# Side-chain changes in a minibinder against an oak ankyrin repeat protein

The starting design was a 75-residue minibinder that laid two helices across an ankyrin repeat protein from Quercus lobata, possibly one domain of a longer chain.

Target sequence: MKADVFGWTPPHYAAYFGNFEVVRLFSENNNISLAYERDIQGMSALHNSAMEGHCDVMSAIIEKFPYTCELLDNRGRTALHLAAESGRTKAVKILLSSLAFQDLINEQENDEGNTAMHLDAIKRR

Starting binder sequence: MEDRVENWKEALKLVKAHKEKYERKYRDAMRLLKKMGDDEEGKKERERLKKRHEKIMKRFDKVIETLEELIREAQ

Backbone model:
């Protein structure tokens, strides 16, 4: 068991305080469940880092676990929402770039059939 | 205090600009998919893209609404 009474795990604390080296270690160890763990308010480590404006921490989490950008807290807010609400403009820029990039690139990358290859096959008609 | 309002205004400008950029990309992708035909595979791809677009627009709109409210209340 790694969460305290607020539901905070070590990644939550590291992200809140901006401890890039600790966050990088969790990312390097591919600890997926720690990246997606939610506190009692539904917040992930990415939410914490975005709210506090720790851009290096945010970037490390997003690079390894890009789908954390889609996580919602208990009030339906993404990390982008919290960064914007907290006035963290540089964090907003990072998150906006990641959302747009993820959506477009994921549709071009395959899981079983490359989407770009499928579009090329259709275009040959 | 004024710095916070200026930060919210800058974030609002950035989010709105990104929303418009994403909408242009969406229109271009839909145009390309329509040229590829109306078979069942083409229809599935357009519907998937449409659902993704609706999800992203909702996220942009929610952030915009929050920022506009914060700016308004801090007058």
């Amino acid at each position: 068991m790694k969460a305290d009474v607020f539901g905070w795990t070590p990644p939550h604390y590291a992200a809140y305080f901006g401890n890039f080296e600790v966050v990088r270690l969790f990312s390097e160890n591919n600890n997926i469940s720690l990246a997606y763990e939610r506190d009692i308010q539904g917040m992930s480590a990415l939410h914490n880092s975005a709210m506090e404006g720790h851009c290096d921490v945010m970037s490390a989490i997003i690079e390894k676990f890009p789908y954390t950008c889609e996580l919602l807290d208990n009030r339906g807010r993404t990390a982008l929402h919290l960064a914007a609400e907290s006035g963290r403009t540089k964090a907003v820029k990072i998150l906006l770039s990641s959302l747009a990039f993820q959506d477009l690139i994921n549709e071009q990358e395959n899981d079983e059939g490359n989407t770009a290859m499928h579009l090329d096959a259709i275009k040959r008609r | 205090m004024e710095d916070r309002v200026e930060n919210w205004k800058e974030a609002l400008k950035l989010v709105k600009a990104h929303k418009e950029k994403y909408e242009r990309k969406y229109r271009d992708a839909m145009r390309l998919l329509k040229k590829m035909g109306d078979d069942e595979e083409g229809k599935k791809e357009r519907e998937r893209l449409k659902k993704r677009h609706e999800k992203i627009m909702k996220r942009f709109d929610k952030v915009i609404e929050t920022l506009e409210e914060l700016i308004r209340e801090a007058q």

The first helix ran past target residues Glu85, Gly87, Thr89, Lys93 and Leu96. The second formed salt bridges with target Glu70 and rested against Leu80, His81 and Ala84. All structures and effects on binding were computational judgements of modelled interfaces, not measurements.

Each design was made from and compared with the template, the best sequence up to that point. Changed residues always belong to the binder.

## Design 1

Glu20 and Arg31, neither in steady contact with the target, were changed to Ala, and Thr66 to Asn. Thr66 had hydrogen-bonded to target His81 and packed against His81 and Glu85. Predicted affinity fell sharply, and the template was kept. No reliable pose emerged, so contacts could not explain the loss.

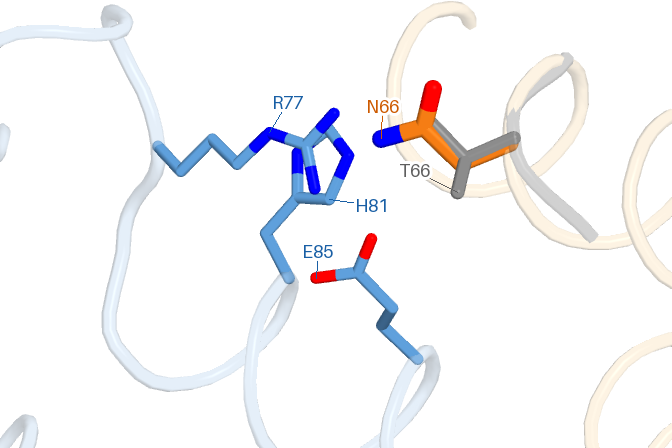
Thr66 to Asn, laid onto the template's pose near target His81 and Glu85, with the old side chain gray, the new one orange and target residues blue. Throughout, dashed lines are the polar contacts of just the one model drawn; the text goes by what most predictions agree on, which may be fewer bonds.

## Design 2

Arg4, which had no steady partner, was changed to Leu, and Trp8, hydrogen-bonded to the backbone of target Glu85, to Arg. Predicted binding improved, making this the template. Arg8 kept the bond, Leu4 grazed target residues 85 to 87, and a shift in pose brought binder Ala11 against target Ala84. A positive charge may suit the surroundings of Glu85, although neither change was tested alone.

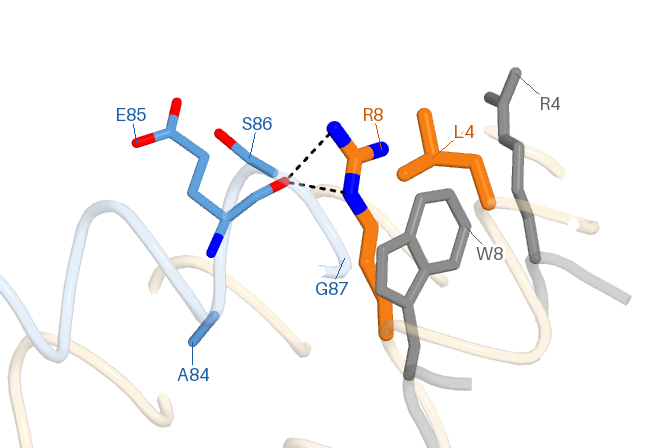
Trp8 to Arg and Arg4 to Leu, beside target Glu85, Ser86 and Gly87.

## Design 3

Tyr22, resting on target Asp103, was changed to Met, and the non-contacting Glu41 to Asp. Predicted binding was essentially unchanged, and the template stayed. Met22 still lay against Asp103 in a shifted pose, suggesting that the ring was dispensable here.

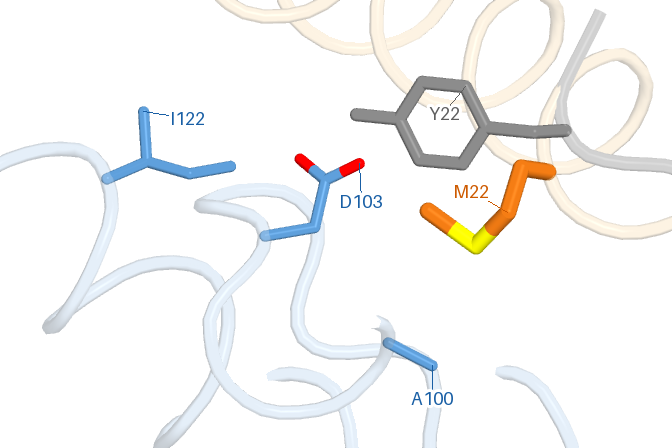
Tyr22 to Met, near target Ala100 and Asp103.

## Design 4

Ala11, which touched target Ala84, was changed to Ile, alongside Arg31 to Ala and Glu45 to Arg at positions without steady contacts. Predicted affinity rose, and all three changes were carried forward. The pose shifted, and Ile11 reached target Ala84, Gly87, Thr89 and Val92. The larger, branched side chain probably filled this mostly nonpolar patch better, though its effect was not isolated.

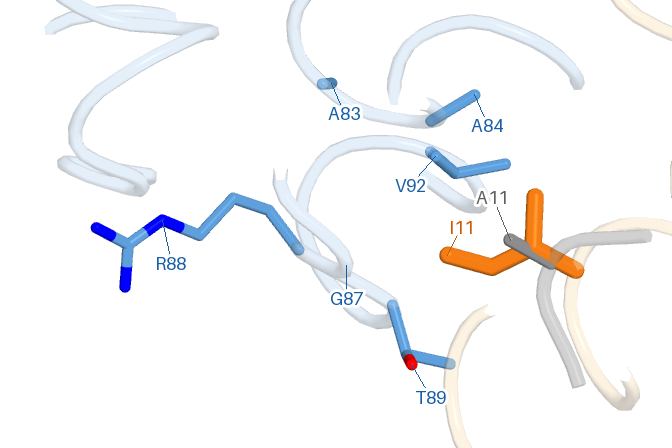
Ala11 to Ile, among target Ala84, Gly87, Thr89 and Val92.

## Design 5

Tyr26, with no lasting target contact, was changed to Ser, and Leu67, which lay on target Ala84, to Lys. Predicted affinity was far lower, so both were discarded. The complex had no dependable pose. A charge against Ala84 may have been costly, or losing Tyr26 may have disturbed the binder's fold.

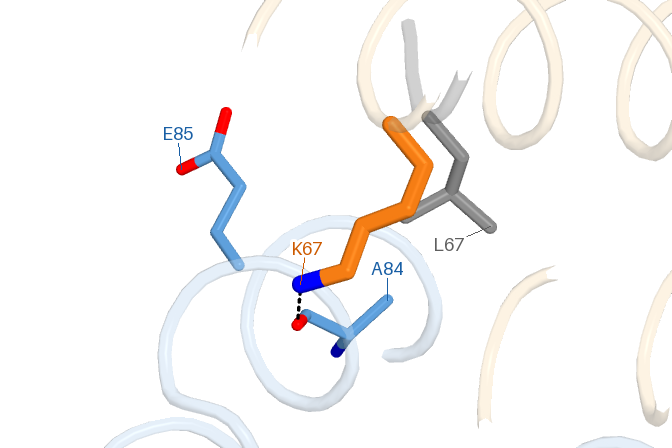
Leu67 to Lys, near target Ala84 and Glu85.

## Design 6

His18, in contact with target Leu96, was changed to Phe, and Ala29, which had no steady partner, to Arg. This pair gave higher predicted affinity and became the template. Phe18 stayed on Leu96, Arg29 reached target Glu107, and in the shifted pose binder Tyr22 touched target Leu99 and hydrogen-bonded to Asp103. Both changes plausibly helped, placing a nonpolar ring on leucine and a positive charge near an acid.

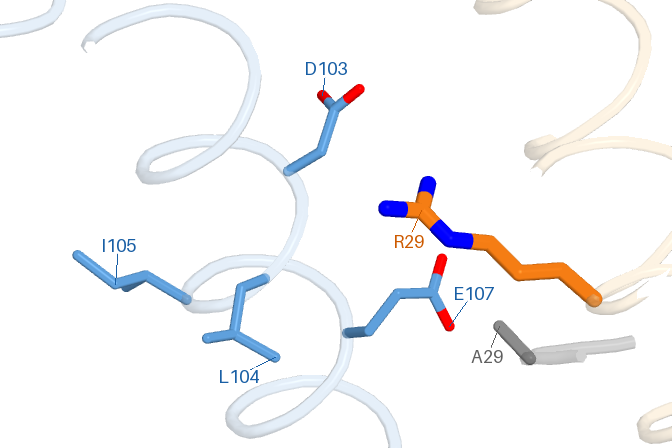
Ala29 to Arg, near target Asp103 and Glu107.

## Design 7

Arg52 was changed to Lys and Arg59 to Phe. Both had formed salt bridges with target Glu70; Arg52 also paired with Asp103, while Arg59 bonded to the Glu70 backbone and lay on Thr78. Predicted binding was reduced, and the template stood. Lys52 only brushed target Asn106 and Phe59 kept just Thr78, so the lost charge pairs were a likely cause.

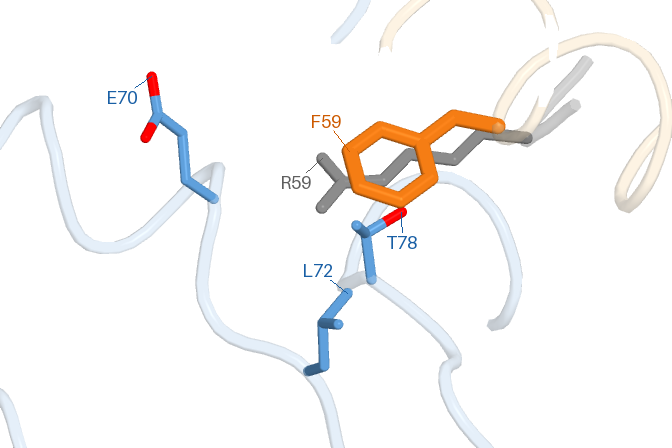
Arg59 to Phe, beside target Glu70 and Thr78.

## Design 8

Ile11, on the patch around target Ala84, was returned to Ala. Lys62, which bonded to the backbone of target Arg75 and leaned on His81, was changed to Ser. A large fall in predicted affinity ruled the pair out. Ala11 retained only Ala84 and Ser62 scarcely reached His81, suggesting that the short side chains left too much surface uncovered.

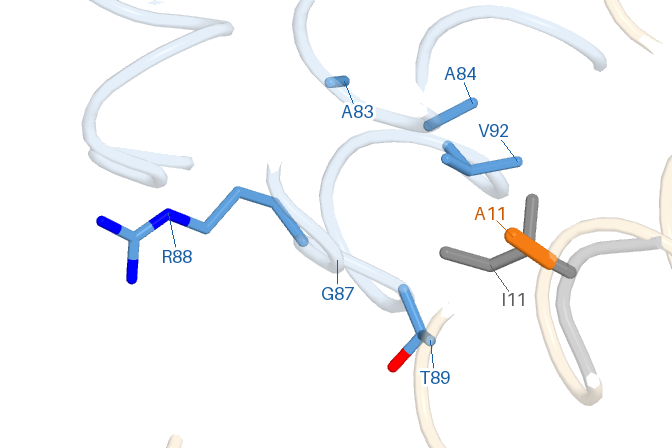
Ile11 to Ala, among target Ala84, Gly87, Thr89 and Val92.

## Design 9

Phe18, on target Leu96, was changed to Leu, and Arg59, paired with target Glu70, to Tyr. Predicted binding was greatly reduced, leaving the template in place. Leu18 still touched Leu96, but Tyr59 lay on target Thr78 and Leu99 without the bonds to Glu70, and binder Tyr22 lost its bond to target Asp103. The new packing apparently did not compensate.

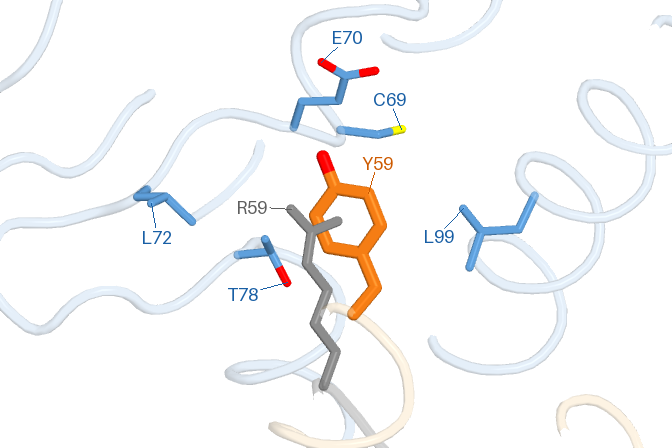
Arg59 to Tyr, near target Glu70, Thr78 and Leu99.

## Design 10

Arg59, the partner of target Glu70 and Thr78, was again changed to Phe, now with Leu70 to Met, where the binder had skimmed target Glu85. Predicted affinity fell steeply, and neither change was retained. Met70 settled on Glu85 and Phe59 on target Thr78 and Leu99. However, binder positions 52 and 59 both lost their salt bridges to Glu70, which probably outweighed the added packing.

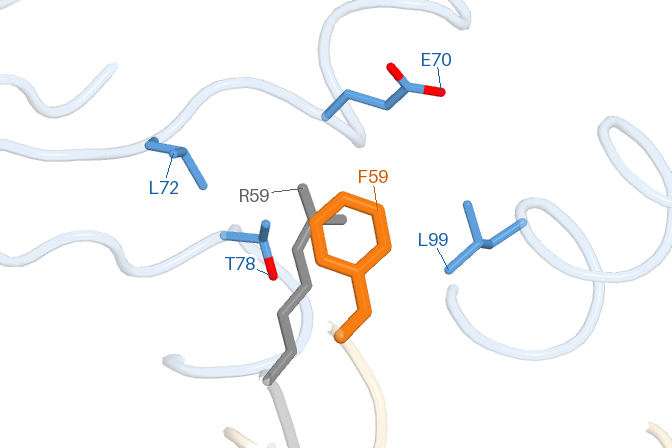
Arg59 to Phe, near target Glu70, Thr78 and Leu99.

## Design 11

Ile11, on the patch around target Ala84, was changed to Leu, and Phe18, on target Leu96, to Ile. The template was kept, as predicted affinity was lower. Both new residues held the same partners, but binder Glu10, Tyr22 and Arg52 lost interactions with target Thr89, Asp103 and Glu70, respectively. Side-chain shape thus seemed to matter beyond hydrophobicity.

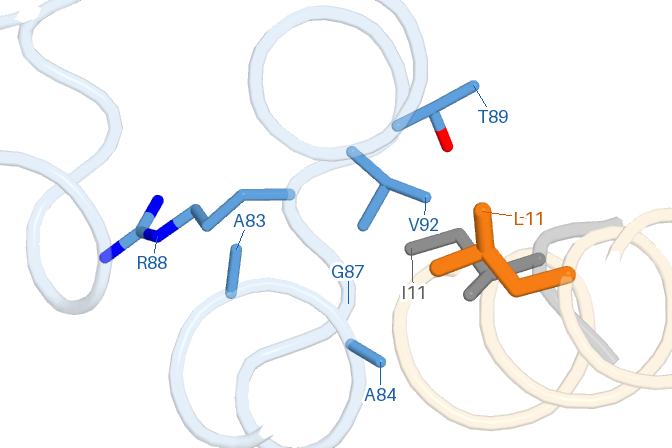
Ile11 to Leu, among target Ala84, Gly87, Thr89 and Val92.

## Design 12

Glu10 was changed to Asn, Ile11 to Trp and Arg59 to Gln. They had contacted target Thr89, the Ala84 patch and Glu70, respectively. Predicted binding was much reduced, and the design was dropped. No trustworthy pose was found; tryptophan may have been too bulky for the patch, but the cause remained uncertain.

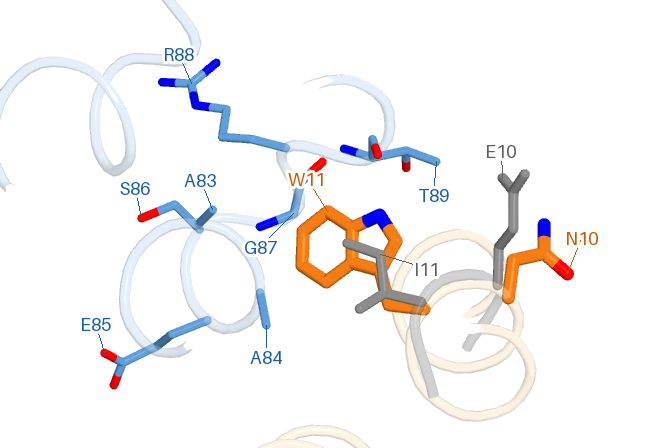
Ile11 to Trp and Glu10 to Asn, laid onto the template's pose near target Ala84, Gly87 and Thr89.

## Design 13

The non-contacting Leu49 was changed to Asn, and Val63, against target His81, to Ser. Predicted affinity fell, so the template remained. Ser63 hardly met His81, suggesting that a small polar group covered the ring less well than valine.

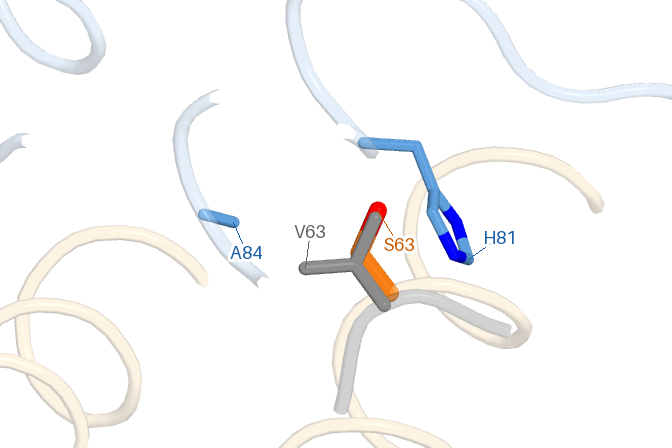
Val63 to Ser, beside target His81 and Ala84.

## Design 14

Lys25, without a steady partner, was changed to Leu, and Lys62, which engaged target Arg75 and His81, to Tyr. Predicted affinity was about level, and the template was retained. Tyr62 preserved both interactions and added target Gly76 and Arg77, although two contacts elsewhere lapsed. Reach seemed more important than charge at position 62.

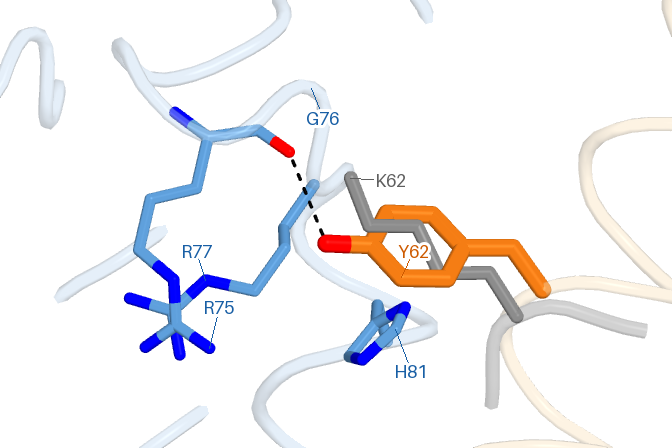
Lys62 to Tyr, near target Arg75, Gly76, Arg77 and His81.

## Design 15

Gly42, which had no steady contact, was changed to Thr, and Thr66, touching target His81 and Glu85, to Asp. With predicted binding about the same, neither was adopted. Asp66 kept the hydrogen bond to His81, which perhaps made its nearness to the like-charged Glu85 tolerable.

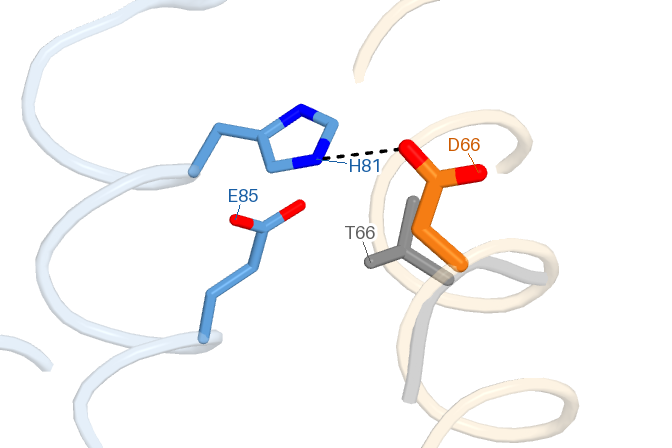
Thr66 to Asp, beside target His81 and Glu85.

## Design 16

Lys21 was changed to Met and Leu49 to Ser; neither had touched the target consistently. Predicted affinity held steady, as did the template. Ser49 grazed target Asn110 and binder Arg45 bonded to it, while binder Tyr22 and Arg59 lost interactions. These gains and losses may have cancelled.

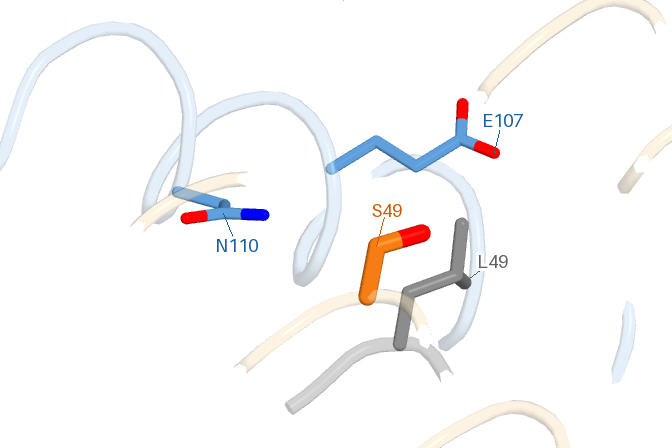
Leu49 to Ser, near target Glu107 and Asn110.

## Design 17

Arg45, lightly touching target Asn110, was changed to Asn. Arg52 and Arg59, both paired with target Glu70, were changed to Glu and Leu. Predicted affinity was lower, and the changes were set aside. Glu52 merely brushed target Asn106, and Leu59 lay on Thr78 and Leu80. New salt bridges from binder Lys25 to target Asp103 and Glu107 apparently could not replace those lost.

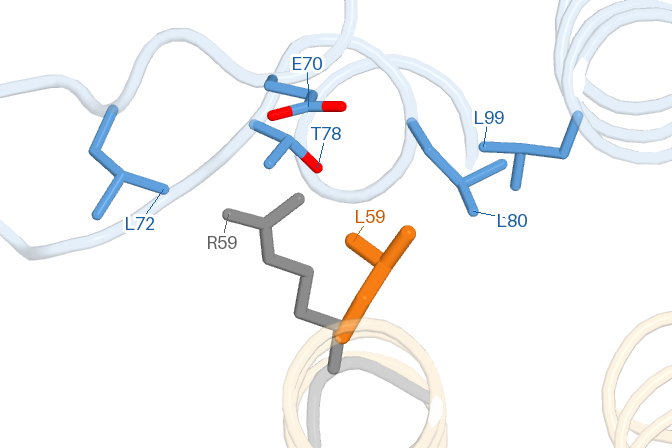
Arg59 to Leu, near target Glu70, Thr78 and Leu80.

## Design 18

Arg29, on target Glu107, was changed to Ser; Arg59, paired with target Glu70, to Gln; and Phe60, on target Leu96 and Leu99, to Leu. Predicted binding showed no clear change, and the template stayed. Gln59 kept only target Thr78, Ser29 and Leu60 made slight contacts, and binder Phe18 gained target Leu99. The contacts did not readily explain this tolerance, but the Arg59 salt bridge evidently was not indispensable.

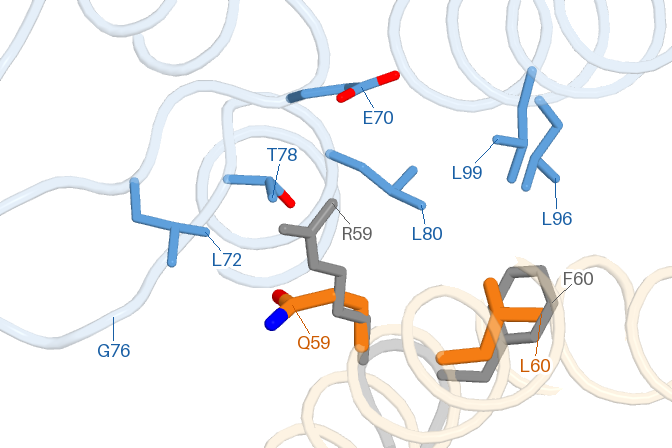
Arg59 to Gln and Phe60 to Leu, near target Glu70, Thr78, Leu96 and Leu99.

## Design 19

Val15, in faint contact with target Val92, was changed to Phe, and Leu67, on target Ala84, to Ile. Predicted binding was reduced, so neither was kept. Ile67 stayed on Ala84 and Phe15 reached target Leu80, Ala84 and Val92. Binder Arg59 and Thr66 each lost an interaction, however, possibly because the ring crowded the interface.

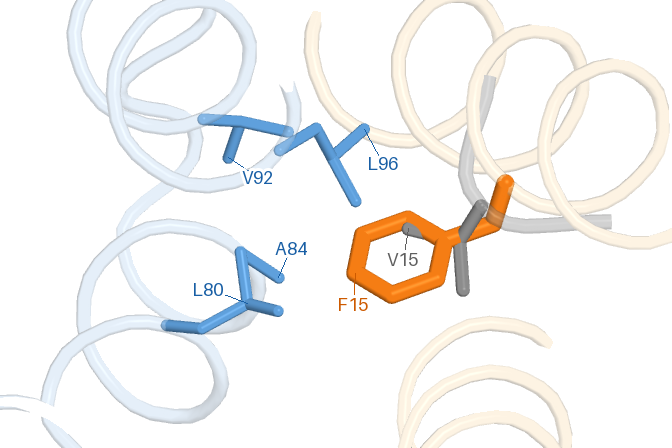
Val15 to Phe, among target Leu80, Ala84, Val92 and Leu96.

## What the predictions favored

Design 6 was the best overall, with a confidently modelled interface and far higher predicted affinity than the start. It carried Leu4, Arg8, Ile11, Phe18, Arg29, Ala31 and Arg45.

Final binder sequence: MEDLVENRKEILKLVKAFKEKYERKYRDRMALLKKMGDDEEGKKRRERLKKRHEKIMKRFDKVIETLEELIREAQ

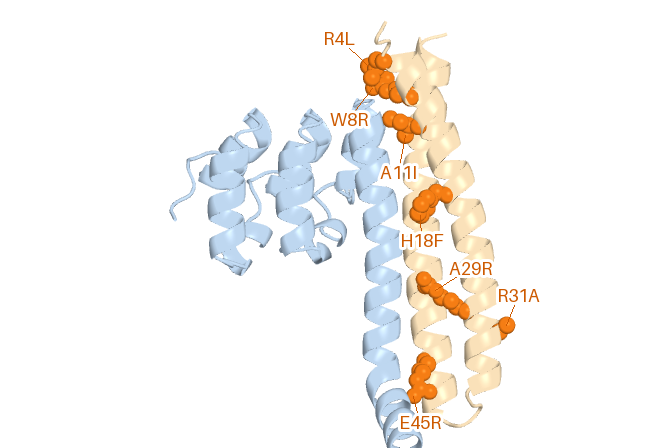
The final complex, with the target pale blue, the binder pale orange and side chains that differ from the start as orange spheres.

Although changes were always tested in groups, the predictions favored well-fitted nonpolar side chains at the centre: binder Ile11 on the target's Ala84 to Val92 patch, Phe18 on Leu96, Val63 on His81 and Leu67 on Ala84. Around these, they favored binder Arg52 and Arg59 facing target Glu70, Arg29 near Glu107, and Tyr22 bonded to Asp103. Hydrogen bonds from binder Asn7 and Arg8 to the target backbone completed the interface, together with a long side chain at 62 and Thr or Asp at 66 beside target His81.

The combinations to avoid, by these predictions, included those that shrank binder positions 11, 62 or 63, added large rings at 11 or 15, replaced Phe18 or Arg52, charged position 67, or put a hydrophobic residue at 59.